# A minibinder for bacterial triosephosphate isomerase, mutation by mutation

The target is triosephosphate isomerase from Bacteria; the sequence may cover only one domain of it.

Target sequence: MKKIIIANWKMNPKTLKEAKRLFKDTQKFAGEHKNAEIIVCPPFVYLPEIFGGKKFGNLRLGAQDCFWQNEGAYTGEISPAMLKNLKVNYVIIGHSERRVNLGETDEMINKKIRMALKEKFKVIFCVGERKRDEAGDYFNFLKKEIETGLSQTPSDLLNGLLIAYEPIWAISSGKNAKADTPDDLFKTVIFIRKVFAGMFGKSSAFSVPILYGGSVNQQNAKRFLEIEGIRGLLVGGASLSSKKFADIISAVAAGT

Starting binder, 63 residues: MKTPEEILKELREKIRELYNQLEEINFKDPNLQDEYFKTADEILDVAEEIDKTVREARKEARQ

Predicted complex (target, then binder):
Amino acid sequence: MKKIIIANWKMNPKTLKEAKRLFKDTQKFAGEHKNAEIIVCPPFVYLPEIFGGKKFGNLRLGAQDCFWQNEGAYTGEISPAMLKNLKVNYVIIGHSERRVNLGETDEMINKKIRMALKEKFKVIFCVGERKRDEAGDYFNFLKKEIETGLSQTPSDLLNGLLIAYEPIWAISSGKNAKADTPDDLFKTVIFIRKVFAGMFGKSSAFSVPILYGGSVNQQNAKRFLEIEGIRGLLVGGASLSSKKFADIISAVAAGT
Amino acid sequence: MKTPEEILKELREKIRELYNQLEEINFKDPNLQDEYFKTADEILDVAEEIDKTVREARKEARQ
């Protein structure tokens, strides 16, 4: 199965000219590595100008969010219908920055996921513990995020779901923390599969791709991609350098 | 009586063996999925013991 590499541009770059250049360079490198599926998620404002209505080989476009209604009195929101009209079929939902900075709740995320899956989007559902404190009970936090976020989701819609694990405490780690270790990731993959087995049955636990969305760069990408159960990466800051992102994509192509 | 370092060495060896067992289980075979999750539960239990042992060792080192 192909590995999945997602470029989350976040709130970047500042200009359309830079966005078009970054996309063009990324598209070139994606075309050189057909053994991976590449998804680029720019800010909404760049999607119409980048897409142009064409397919890009192994490259796909995604959005960084969507609302849980197709239209209506929701000033500022972007609907699944709007994104489908632009031929955008991937959407990031529940990203840690939205939870932390914008107060996005598990209940809001659940509504977004269910609507996006119903509209046949591929949903990149971001989960991850915010802190690792008292009694080391962070797996229960992760379990609650998954259970609440996927509450009332029909099992026949899971083929549109990807899980991106973002260890938020690892992103803001202190001077001595090694938050992004492969052994810790493997334990988390096992745990996520266990949660899915409890919710949707044992066979479903292995059909949903699990991606790593922590601090990924060109030096560590290969180690995370080699972990059993990791189908790919959600890349933030490194995706804003075409050179760094190309090196991450090349780690997939070197895979043995 | 074992030291925390000796306990951690044994637990890390045990979890490594369990990782190897888990990677060899063909989970596409429905008859082996129960074995997969049984081994997964053992891994999570050992990981919890490692965490507890590390916390206790760090508490003693601060004295």
């Amino acid at each position: 199965m192909k590995k999945i590499i997602i470029a989350n541009w976040k709130m970047n770059p500042k200009t359309l000219k830079e966005a078009k250049r970054l996309f063009k360079d990324t598209q070139k490198f994606a075309g050189e590595h057909k053994n991976a599926e590449i998804i680029v998620c720019p800010p909404f404002v760049y999607l119409p100008e980048i897409f142009g209505g064409k397919k890009f080989g192994n490259l796909r476009l995604g959005a960084q969010d969507c609302f849980w209604q197709n239209e209506g009195a929701y000033t500022g929101e972007i609907s699944p219908a709007m994104l489908k009209n632009l031929k955008v079929n991937y959407v990031i939902i529940g990203h840690s920055e939205r939870r932390v900075n914008l107060g996005e709740t598990d209940e809001m995320i659940n509504k977004k996921i269910r609507m996006a899956l119903k509209e046949k989007f591929k949903v990149i559902f971001c989960v991850g513990e915010r802190k690792r404190d008292e009694a080391g009970d962070y797996f229960n936090f992760l379990k609650k995020e998954i259970e609440t976020g996927l509450s009332q989701t029909p099992s026949d819609l899971l083929n549109g779901l990807l899980i991106a694990y973002e260890p938020i405490w690892a992103i803001s780690s202190g001077k001595n923390a090694k938050a992004d270790t492969p052994d810790d990731l493997f334990k988390t993959v096992i745990f996520i599969r266990k949660v899915f087995a409890g919710m949707f049955g044992k066979s479903s636990a292995f059909s949903v791709p699990i991606l790593y969305g922590g601090s990924v760069n060109q030096q560590n990408a290969k180690r995370f991609l080699e972990i059993e159960g990791i189908r790919g990466l959600l890349v933030g800051g490194a995706s804003l350098s075409s050179k760094k992102f190309a090196d991450i994509i090349s780690a997939v192509a070197a895979g043995t | 009586m074992k030291t925390p370092e000796e306990i951690l060495k044994e637990l890390r060896e045990k979890i490594r063996e369990l990782y190897n067992q888990l990677e060899e289980i063909n989970f596409k075979d429905p008859n082996l999925q129960d074995e997969y999750f049984k081994t997964a539960d053992e891994i999570l239990d050992v990981a919890e013991e490692i965490d507890k042992t590390v916390r206790e060792a760090r508490k003693e080192a601060r004295q």

Structures and outcomes alike are computed, not measured: each effect comes from comparing how a structure prediction model rates the modelled interface before and after a change.

## Candidate 1: R16Q

Arg16 sits on the binder's first helix. In the starting design, which is the first running best, it makes no lasting contact with the target. The mutation R16Q replaces a long, positively charged side chain with a shorter, neutral one that is still polar.

Predicted affinity is essentially unchanged, and the running best keeps Arg16. Gln16 finds no lasting target contact either. A neutral result is what one would expect where neither side chain takes part in the interface.

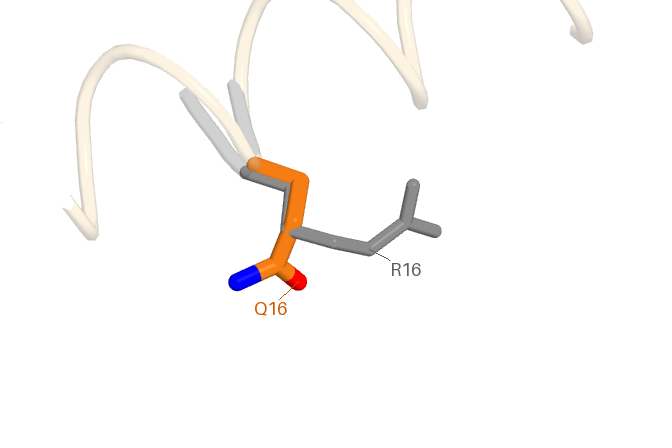
Close-up of R16Q, with the old side chain in gray and the new one in orange; target residues would be blue, but none is close enough to be drawn. In every panel, a dashed line is a polar contact in that particular model; only those that persist from model to model count as bonds in the text.

## Candidate 2: D34E

Asp34 lies on the binder's second helix, where it forms a salt bridge with target Lys202. D34E keeps the negative charge and lengthens the side chain by one carbon.

The mutation is strongly disfavored by the calculation, so Asp34 stays. The model no longer settles on a reliable placement for the binder, and no new contacts can be read. Since the charge is unchanged, the likely problem is the extra length.

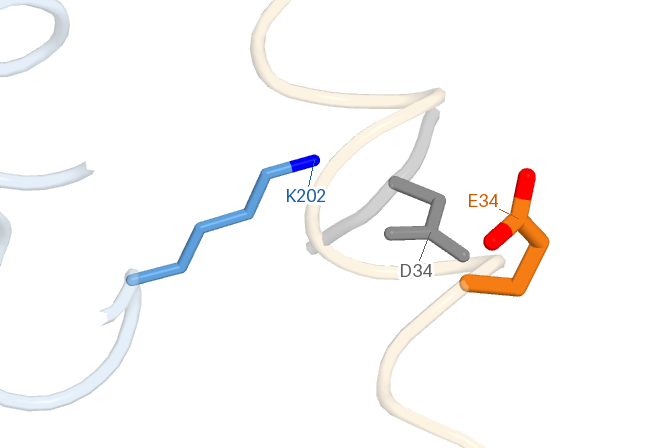
Close-up of D34E, with target Lys202 drawn.

## Candidate 3: Y36L

Tyr36, also on the second helix, hydrogen-bonds to target Arg193 and rests against both Arg193 and Phe206. Y36L offers a greasy side chain without the aromatic ring or the hydroxyl group.

This is a far poorer predicted binder than the running best, which therefore keeps Tyr36. The binding pose becomes uncertain, leaving no dependable contacts for Leu36. Leucine can still fill nonpolar space but cannot make a side-chain hydrogen bond, which may be part of the loss.

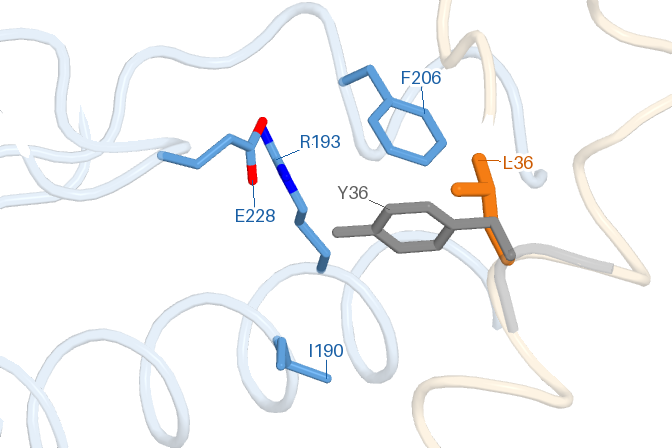
Close-up of Y36L laid onto the earlier design's pose, with target Ile190, Arg193, Phe206 and Glu228 drawn.

## Candidate 4: Y36S

The same tyrosine is changed again, still starting from the original design. Its contacts are the hydrogen bond to target Arg193 and the packing against Arg193 and Phe206. Y36S keeps a hydroxyl group but removes the ring and most of the bulk.

The mutation is expected to reduce affinity by a large margin, and Tyr36 is retained. Again the model gives no trustworthy placement. Serine is probably too small to cover the surface that tyrosine covers, so a hydroxyl alone does not appear to be enough here.

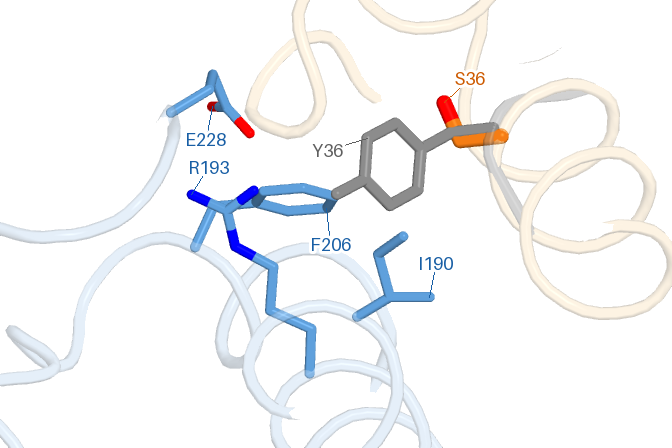
Close-up of Y36S laid onto the earlier design's pose, with target Ile190, Arg193, Phe206 and Glu228 drawn.

## Candidate 5: A40E

Ala40 is one turn further along the second helix and makes only slight contact with target Ile190. A40E puts a larger, negatively charged side chain in place of a small, nonpolar one.

Predicted affinity is much lower, and the running best does not change. The complex is no longer modelled with confidence, so any contacts of Glu40 remain unknown. A plausible reason is that a bulky charged group is poorly suited to a place beside nonpolar Ile190.

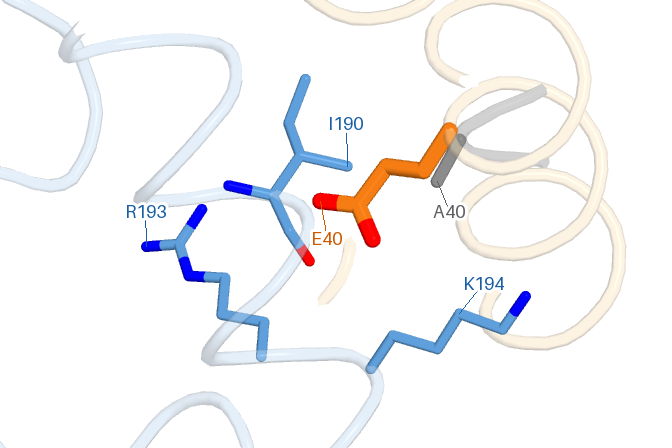
Close-up of A40E laid onto the earlier design's pose, with target Ile190, Arg193 and Lys194 drawn.

## Candidate 6: D41H

Asp41, next along the second helix, forms a salt bridge with target Lys194. D41H exchanges the acid for an aromatic ring that is neutral or positively charged, depending on its surroundings.

The calculation disfavors this mutation heavily, and Asp41 remains. No reliable pose emerges, so His41 cannot be assigned any contacts. Histidine lacks the negative charge that pairs with lysine, and this probably contributes to the drop.

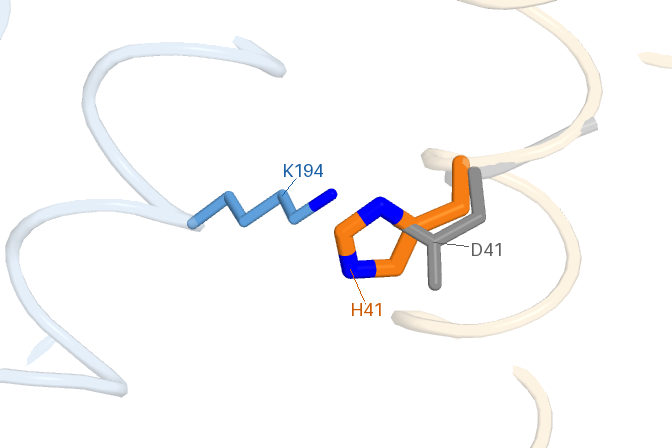
Close-up of D41H laid onto the earlier design's pose, with target Lys194 drawn.

## Candidate 7: E23D + D41Y

Two mutations arrive together. Glu23, on the first helix, makes only light contact with target Phe186 and Glu228; E23D shortens it while keeping its charge. Asp41 holds the salt bridge with target Lys194; D41Y replaces it with a large, uncharged aromatic residue.

The pair makes a far poorer predicted binder, and neither mutation is carried forward. The predicted placement is too uncertain to show what Asp23 or Tyr41 would touch. Losing the charge opposite Lys194 is a reasonable suspect, but the two effects are not separated here.

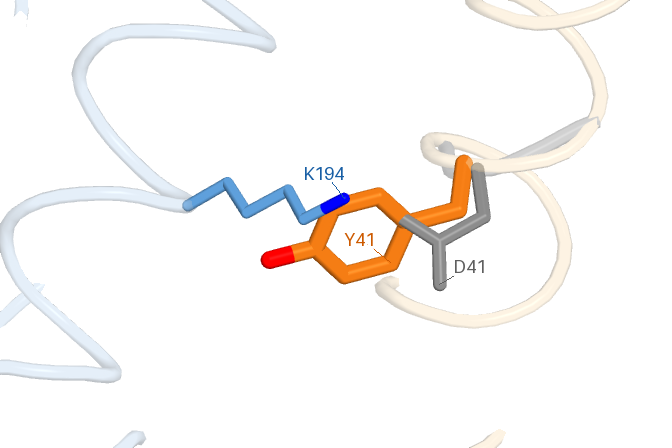
Close-up of D41Y laid onto the earlier design's pose, with target Lys194 drawn.

## Candidate 8: D34F

Attention returns to Asp34 and its salt bridge with target Lys202. D34F swaps the small acid for a large, nonpolar ring.

A large fall in affinity is predicted, and the running best still carries Asp34. The model cannot place this version dependably. Phenylalanine has no charge with which to answer Lys202, and it is also much bulkier than aspartate; either difference could matter.

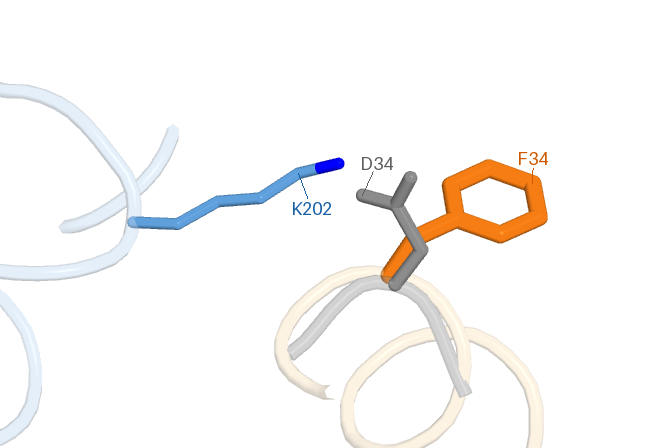
Close-up of D34F laid onto the earlier design's pose, with target Lys202 drawn.

## Candidate 9: D41E

At Asp41, the partner of target Lys194, D41E keeps the negative charge and adds one carbon of length.

The mutation is expected to reduce affinity greatly, so aspartate is kept. No confident interface is left to examine. Because glutamate could in principle still pair with lysine, charge alone does not explain the result; the added length is the likelier cause.

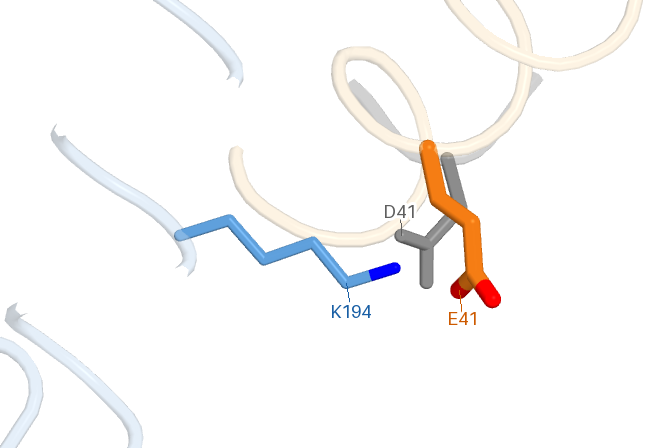
Close-up of D41E laid onto the earlier design's pose, with target Lys194 drawn.

## Candidate 10: D34K

Asp34 once more begins in its salt bridge with target Lys202. D34K reverses the charge and makes the side chain considerably longer.

The result is a much poorer predicted binder than the running best, which is left as it was. The binding pose is again unreliable. Two positively charged lysines would be expected to repel each other if brought close, which fits the direction of the result.

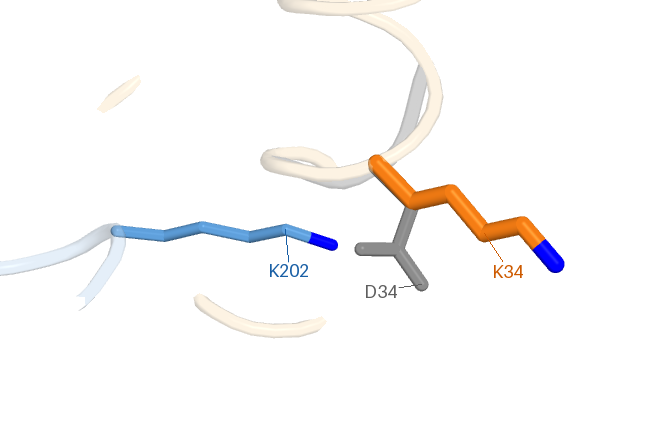
Close-up of D34K laid onto the earlier design's pose, with target Lys202 drawn.

## Candidate 11: Y36P

Tyr36 still provides its hydrogen bond to target Arg193 and its packing against Arg193 and Phe206. Y36P introduces a compact residue with neither an aromatic ring nor a hydroxyl group.

Predicted affinity falls sharply, and Tyr36 stays in the running best. The model offers no dependable arrangement for Pro36. Proline can supply neither the ring nor the side-chain hydrogen bond of tyrosine, and that probably counts against it.

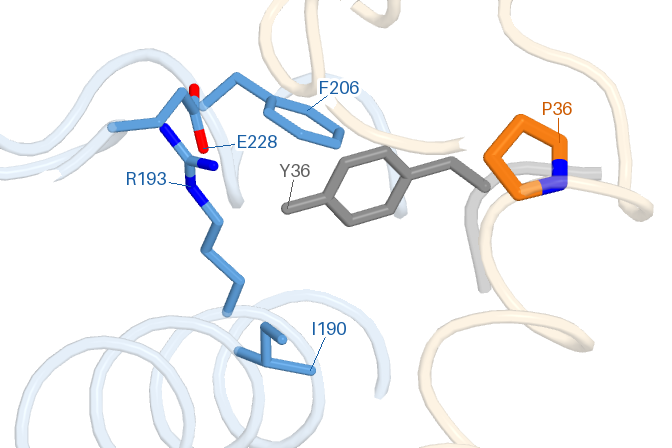
Close-up of Y36P laid onto the earlier design's pose, with target Ile190, Arg193, Phe206 and Glu228 drawn.

## Candidate 12: D41H + L44I

Both mutations fall on the second helix. Asp41 pairs with target Lys194, and D41H removes its negative charge. Leu44 rests against target Phe139 and Phe191, and L44I keeps a nonpolar side chain of the same size but moves its branch closer to the backbone.

The combination is strongly disfavored by the calculation, and both original residues are kept. Neither His41 nor Ile44 can be given contacts with any confidence. D41H alone gives a similarly large loss, so this result says little about L44I.

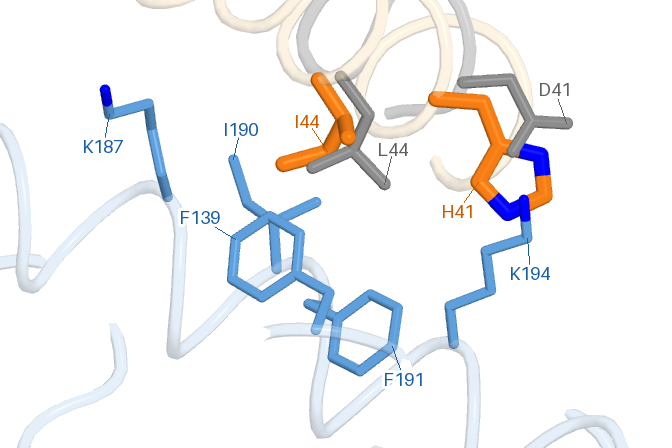
Close-up of L44I + D41H laid onto the earlier design's pose, with target Phe139, Lys187, Ile190, Phe191 and Lys194 drawn.

## Candidate 13: Y19D

Tyr19, on the first helix, lies against target Phe186. Y19D replaces its large aromatic ring with a small, negatively charged side chain.

This mutation is expected to weaken binding severely, and the running best retains Tyr19. The predicted pose is lost along with any readable contacts. Aspartate has no ring or nonpolar bulk to set against phenylalanine, a likely reason for the loss.

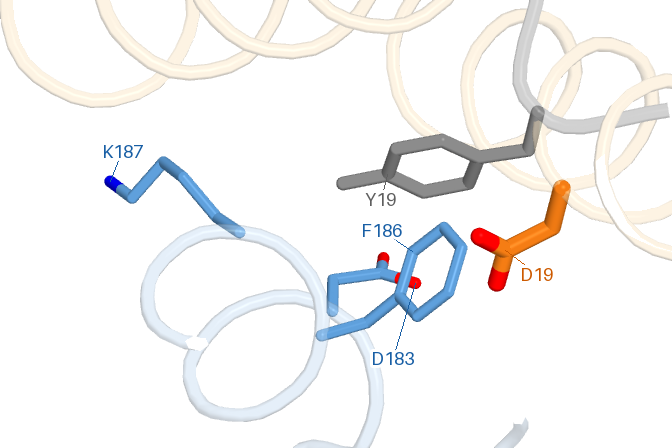
Close-up of Y19D, with target Asp183, Phe186 and Lys187 drawn.

## Candidate 14: Y19L

Tyr19 and its contact with target Phe186 are tested again. Y19L keeps a nonpolar side chain but gives up the aromatic ring and the hydroxyl group.

Affinity is again predicted to be far lower, and Tyr19 is kept. The model does not find a convincing placement for this version either. Nonpolar character alone seems insufficient at this position, which suggests that tyrosine's larger aromatic surface matters.

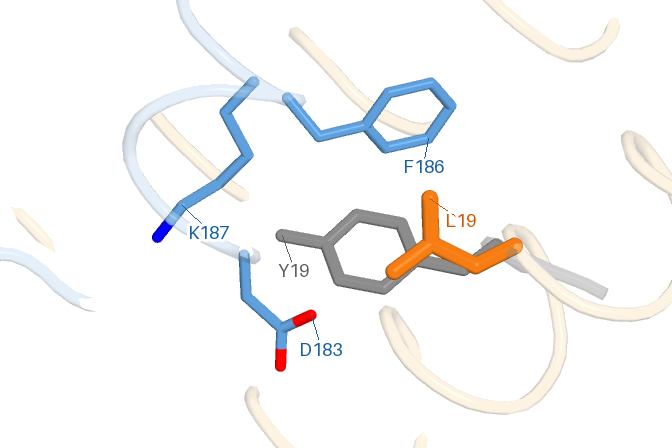
Close-up of Y19L, with target Asp183, Phe186 and Lys187 drawn.

## Candidate 15: L22I

Leu22, on the first helix, rests against target Phe186 and Ile190. L22I keeps the size and nonpolar character while changing where the side chain branches.

The calculation favors this mutation, and L22I joins the running best. Ile22 touches the same two residues, Phe186 and Ile190, so the listed contacts do not explain the gain. A slightly better fit from the changed shape is possible, but unproven.

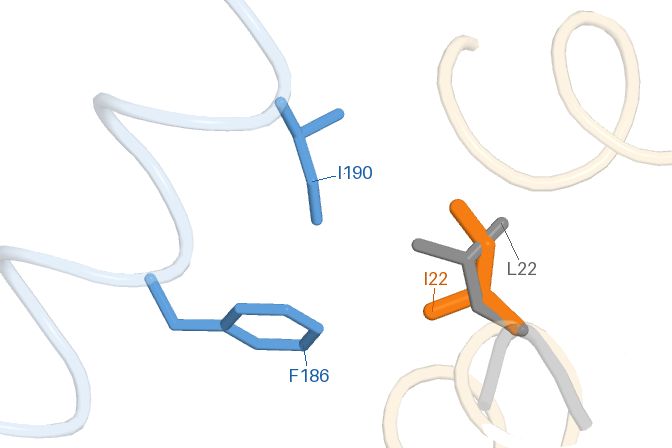
Close-up of L22I, with target Phe186 and Ile190 drawn.

## Candidate 16: F27H

The running best now contains Ile22. Its Phe27, in the loop between the helices, lies against target Phe206. F27H keeps an aromatic ring but makes it smaller and polar.

This is a better predicted binder, and F27H is carried forward together with L22I. His27 still rests against Phe206 and adds a hydrogen bond to target Glu228. The likely advantage is that histidine combines an aromatic surface with a polar group that can engage the nearby acid.

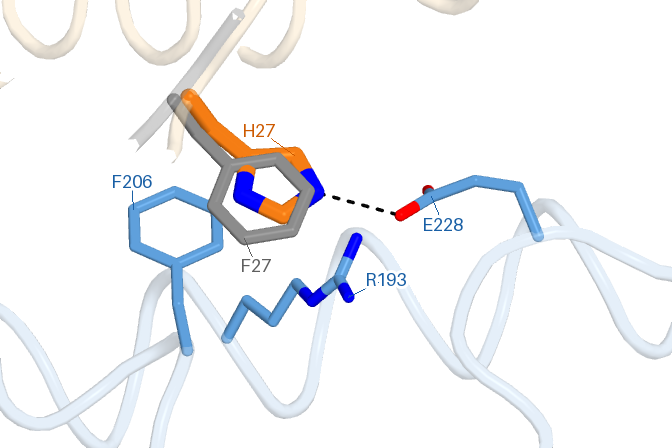
Close-up of F27H, with target Arg193, Phe206 and Glu228 drawn.

## Candidate 17: R16Q + R55A

In the current running best, Arg16 is modelled in a salt bridge with target Asp183, a contact absent from the starting design. Arg55, on the second helix, lies against target Ala135. R16Q removes the first charge, and R55A cuts the second side chain back to a methyl group.

Predicted affinity is lower, though the drop is less severe than the large losses above, and both arginines stay. Gln16 only grazes Asp183, while Ala55 has no lasting target contact. Elsewhere, the hydrogen bonds from Gln33 to target Ser203 and from Tyr36 to target Arg193 disappear, as does Phe37's packing against Lys194. Ile25 gains contact with Phe206, and His27 with Arg193. Losing the charge pair with Asp183 may contribute, but the pair of mutations does not show which one matters more.

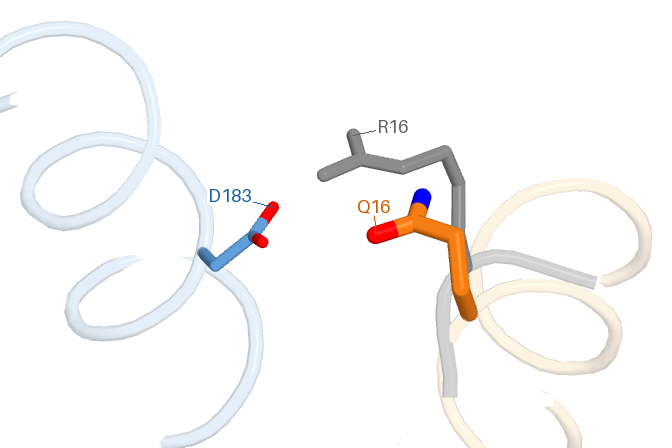
Close-up of R16Q, with target Asp183 drawn.

## Candidate 18: E23R + L44I

In the running best with Ile22 and His27, Glu23 rests against target Phe186, and Leu44 against target Phe139 and Phe191. E23R reverses a charge on the first helix; L44I reshapes a nonpolar side chain on the second.

Together they are expected to enhance affinity, and both enter the running best. Arg23 keeps its contact with Phe186 and forms a salt bridge with target Asp183. Ile44 still meets Phe139 and Phe191, while the binder's Ala47 and Glu48 now also touch Phe139. The new pairing of opposite charges is a plausible source of the gain, but the share due to each mutation is unknown.

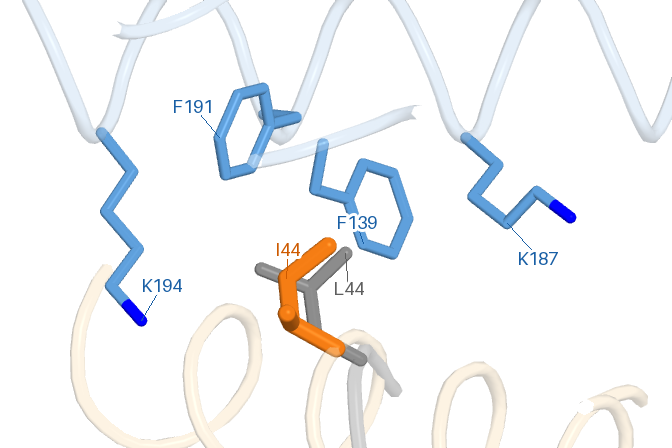
Close-up of L44I, with target Phe139, Lys187, Phe191 and Lys194 drawn.

## The overall best design

The best design overall carries L22I + E23R + F27H + L44I. It is a far better predicted binder than the starting design, and its interface is modelled with confidence.

Final binder sequence: MKTPEEILKELREKIRELYNQIREINHKDPNLQDEYFKTADEIIDVAEEIDKTVREARKEARQ

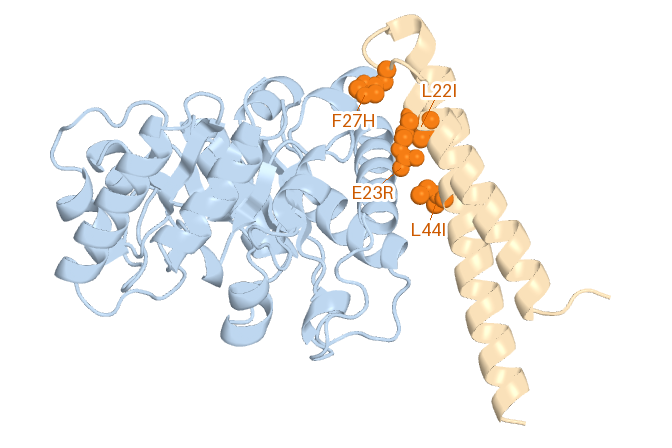
The whole final complex, with the target in pale blue, the binder in pale orange, and the side chains that differ from the start shown as orange spheres.

## What this target wants from a binder

The predictions favor a binder that matches the target's nonpolar patches while answering the charges around them. On the first helix, position 19 favors tyrosine against Phe186: both aspartate and leucine are heavily disfavored. Position 22 favors isoleucine over leucine beside Phe186 and Ile190, although the contacts do not reveal why.

On the second helix, Asp34 and Asp41 answer target Lys202 and Lys194. Both positions appear to need a short acid. Glutamate fails at each despite having the right charge, and so does every uncharged or positively charged replacement tried, with the caution that D41Y was tested only alongside E23D. Tyr36 serves target Arg193 and Phe206, and leucine, serine and proline all fall far short of it. Keeping both its ring and its hydroxyl is the safest reading. Ala40 is best left small, since the one larger, charged substitute tried there is strongly disfavored.

In the loop, position 27 favors histidine, which keeps contact with Phe206 and also reaches Glu228. Near target Asp183, a positive charge looks useful: Arg23 supplies it in the final design. The support is indirect, because E23R was tested only with L44I, and R16Q lowered predicted affinity only when joined by R55A. On its own in the starting design, where Arg16 had no lasting contact, R16Q was neutral. Isoleucine at position 44 is compatible with Phe139 and Phe191, but its separate benefit is unknown.

Gln33 and Phe37 also carry predicted contacts in the final interface, with Gln33 reaching Lys202, Ser203 and Phe206, and Phe37 covering a broad patch from Arg193 to Phe206. Neither was mutated, so their importance is inferred from contacts alone. One feature remains open to question: the binder's Glu48 touches Phe139 but sits close to target Asp137, which has the same charge. No change was tried there.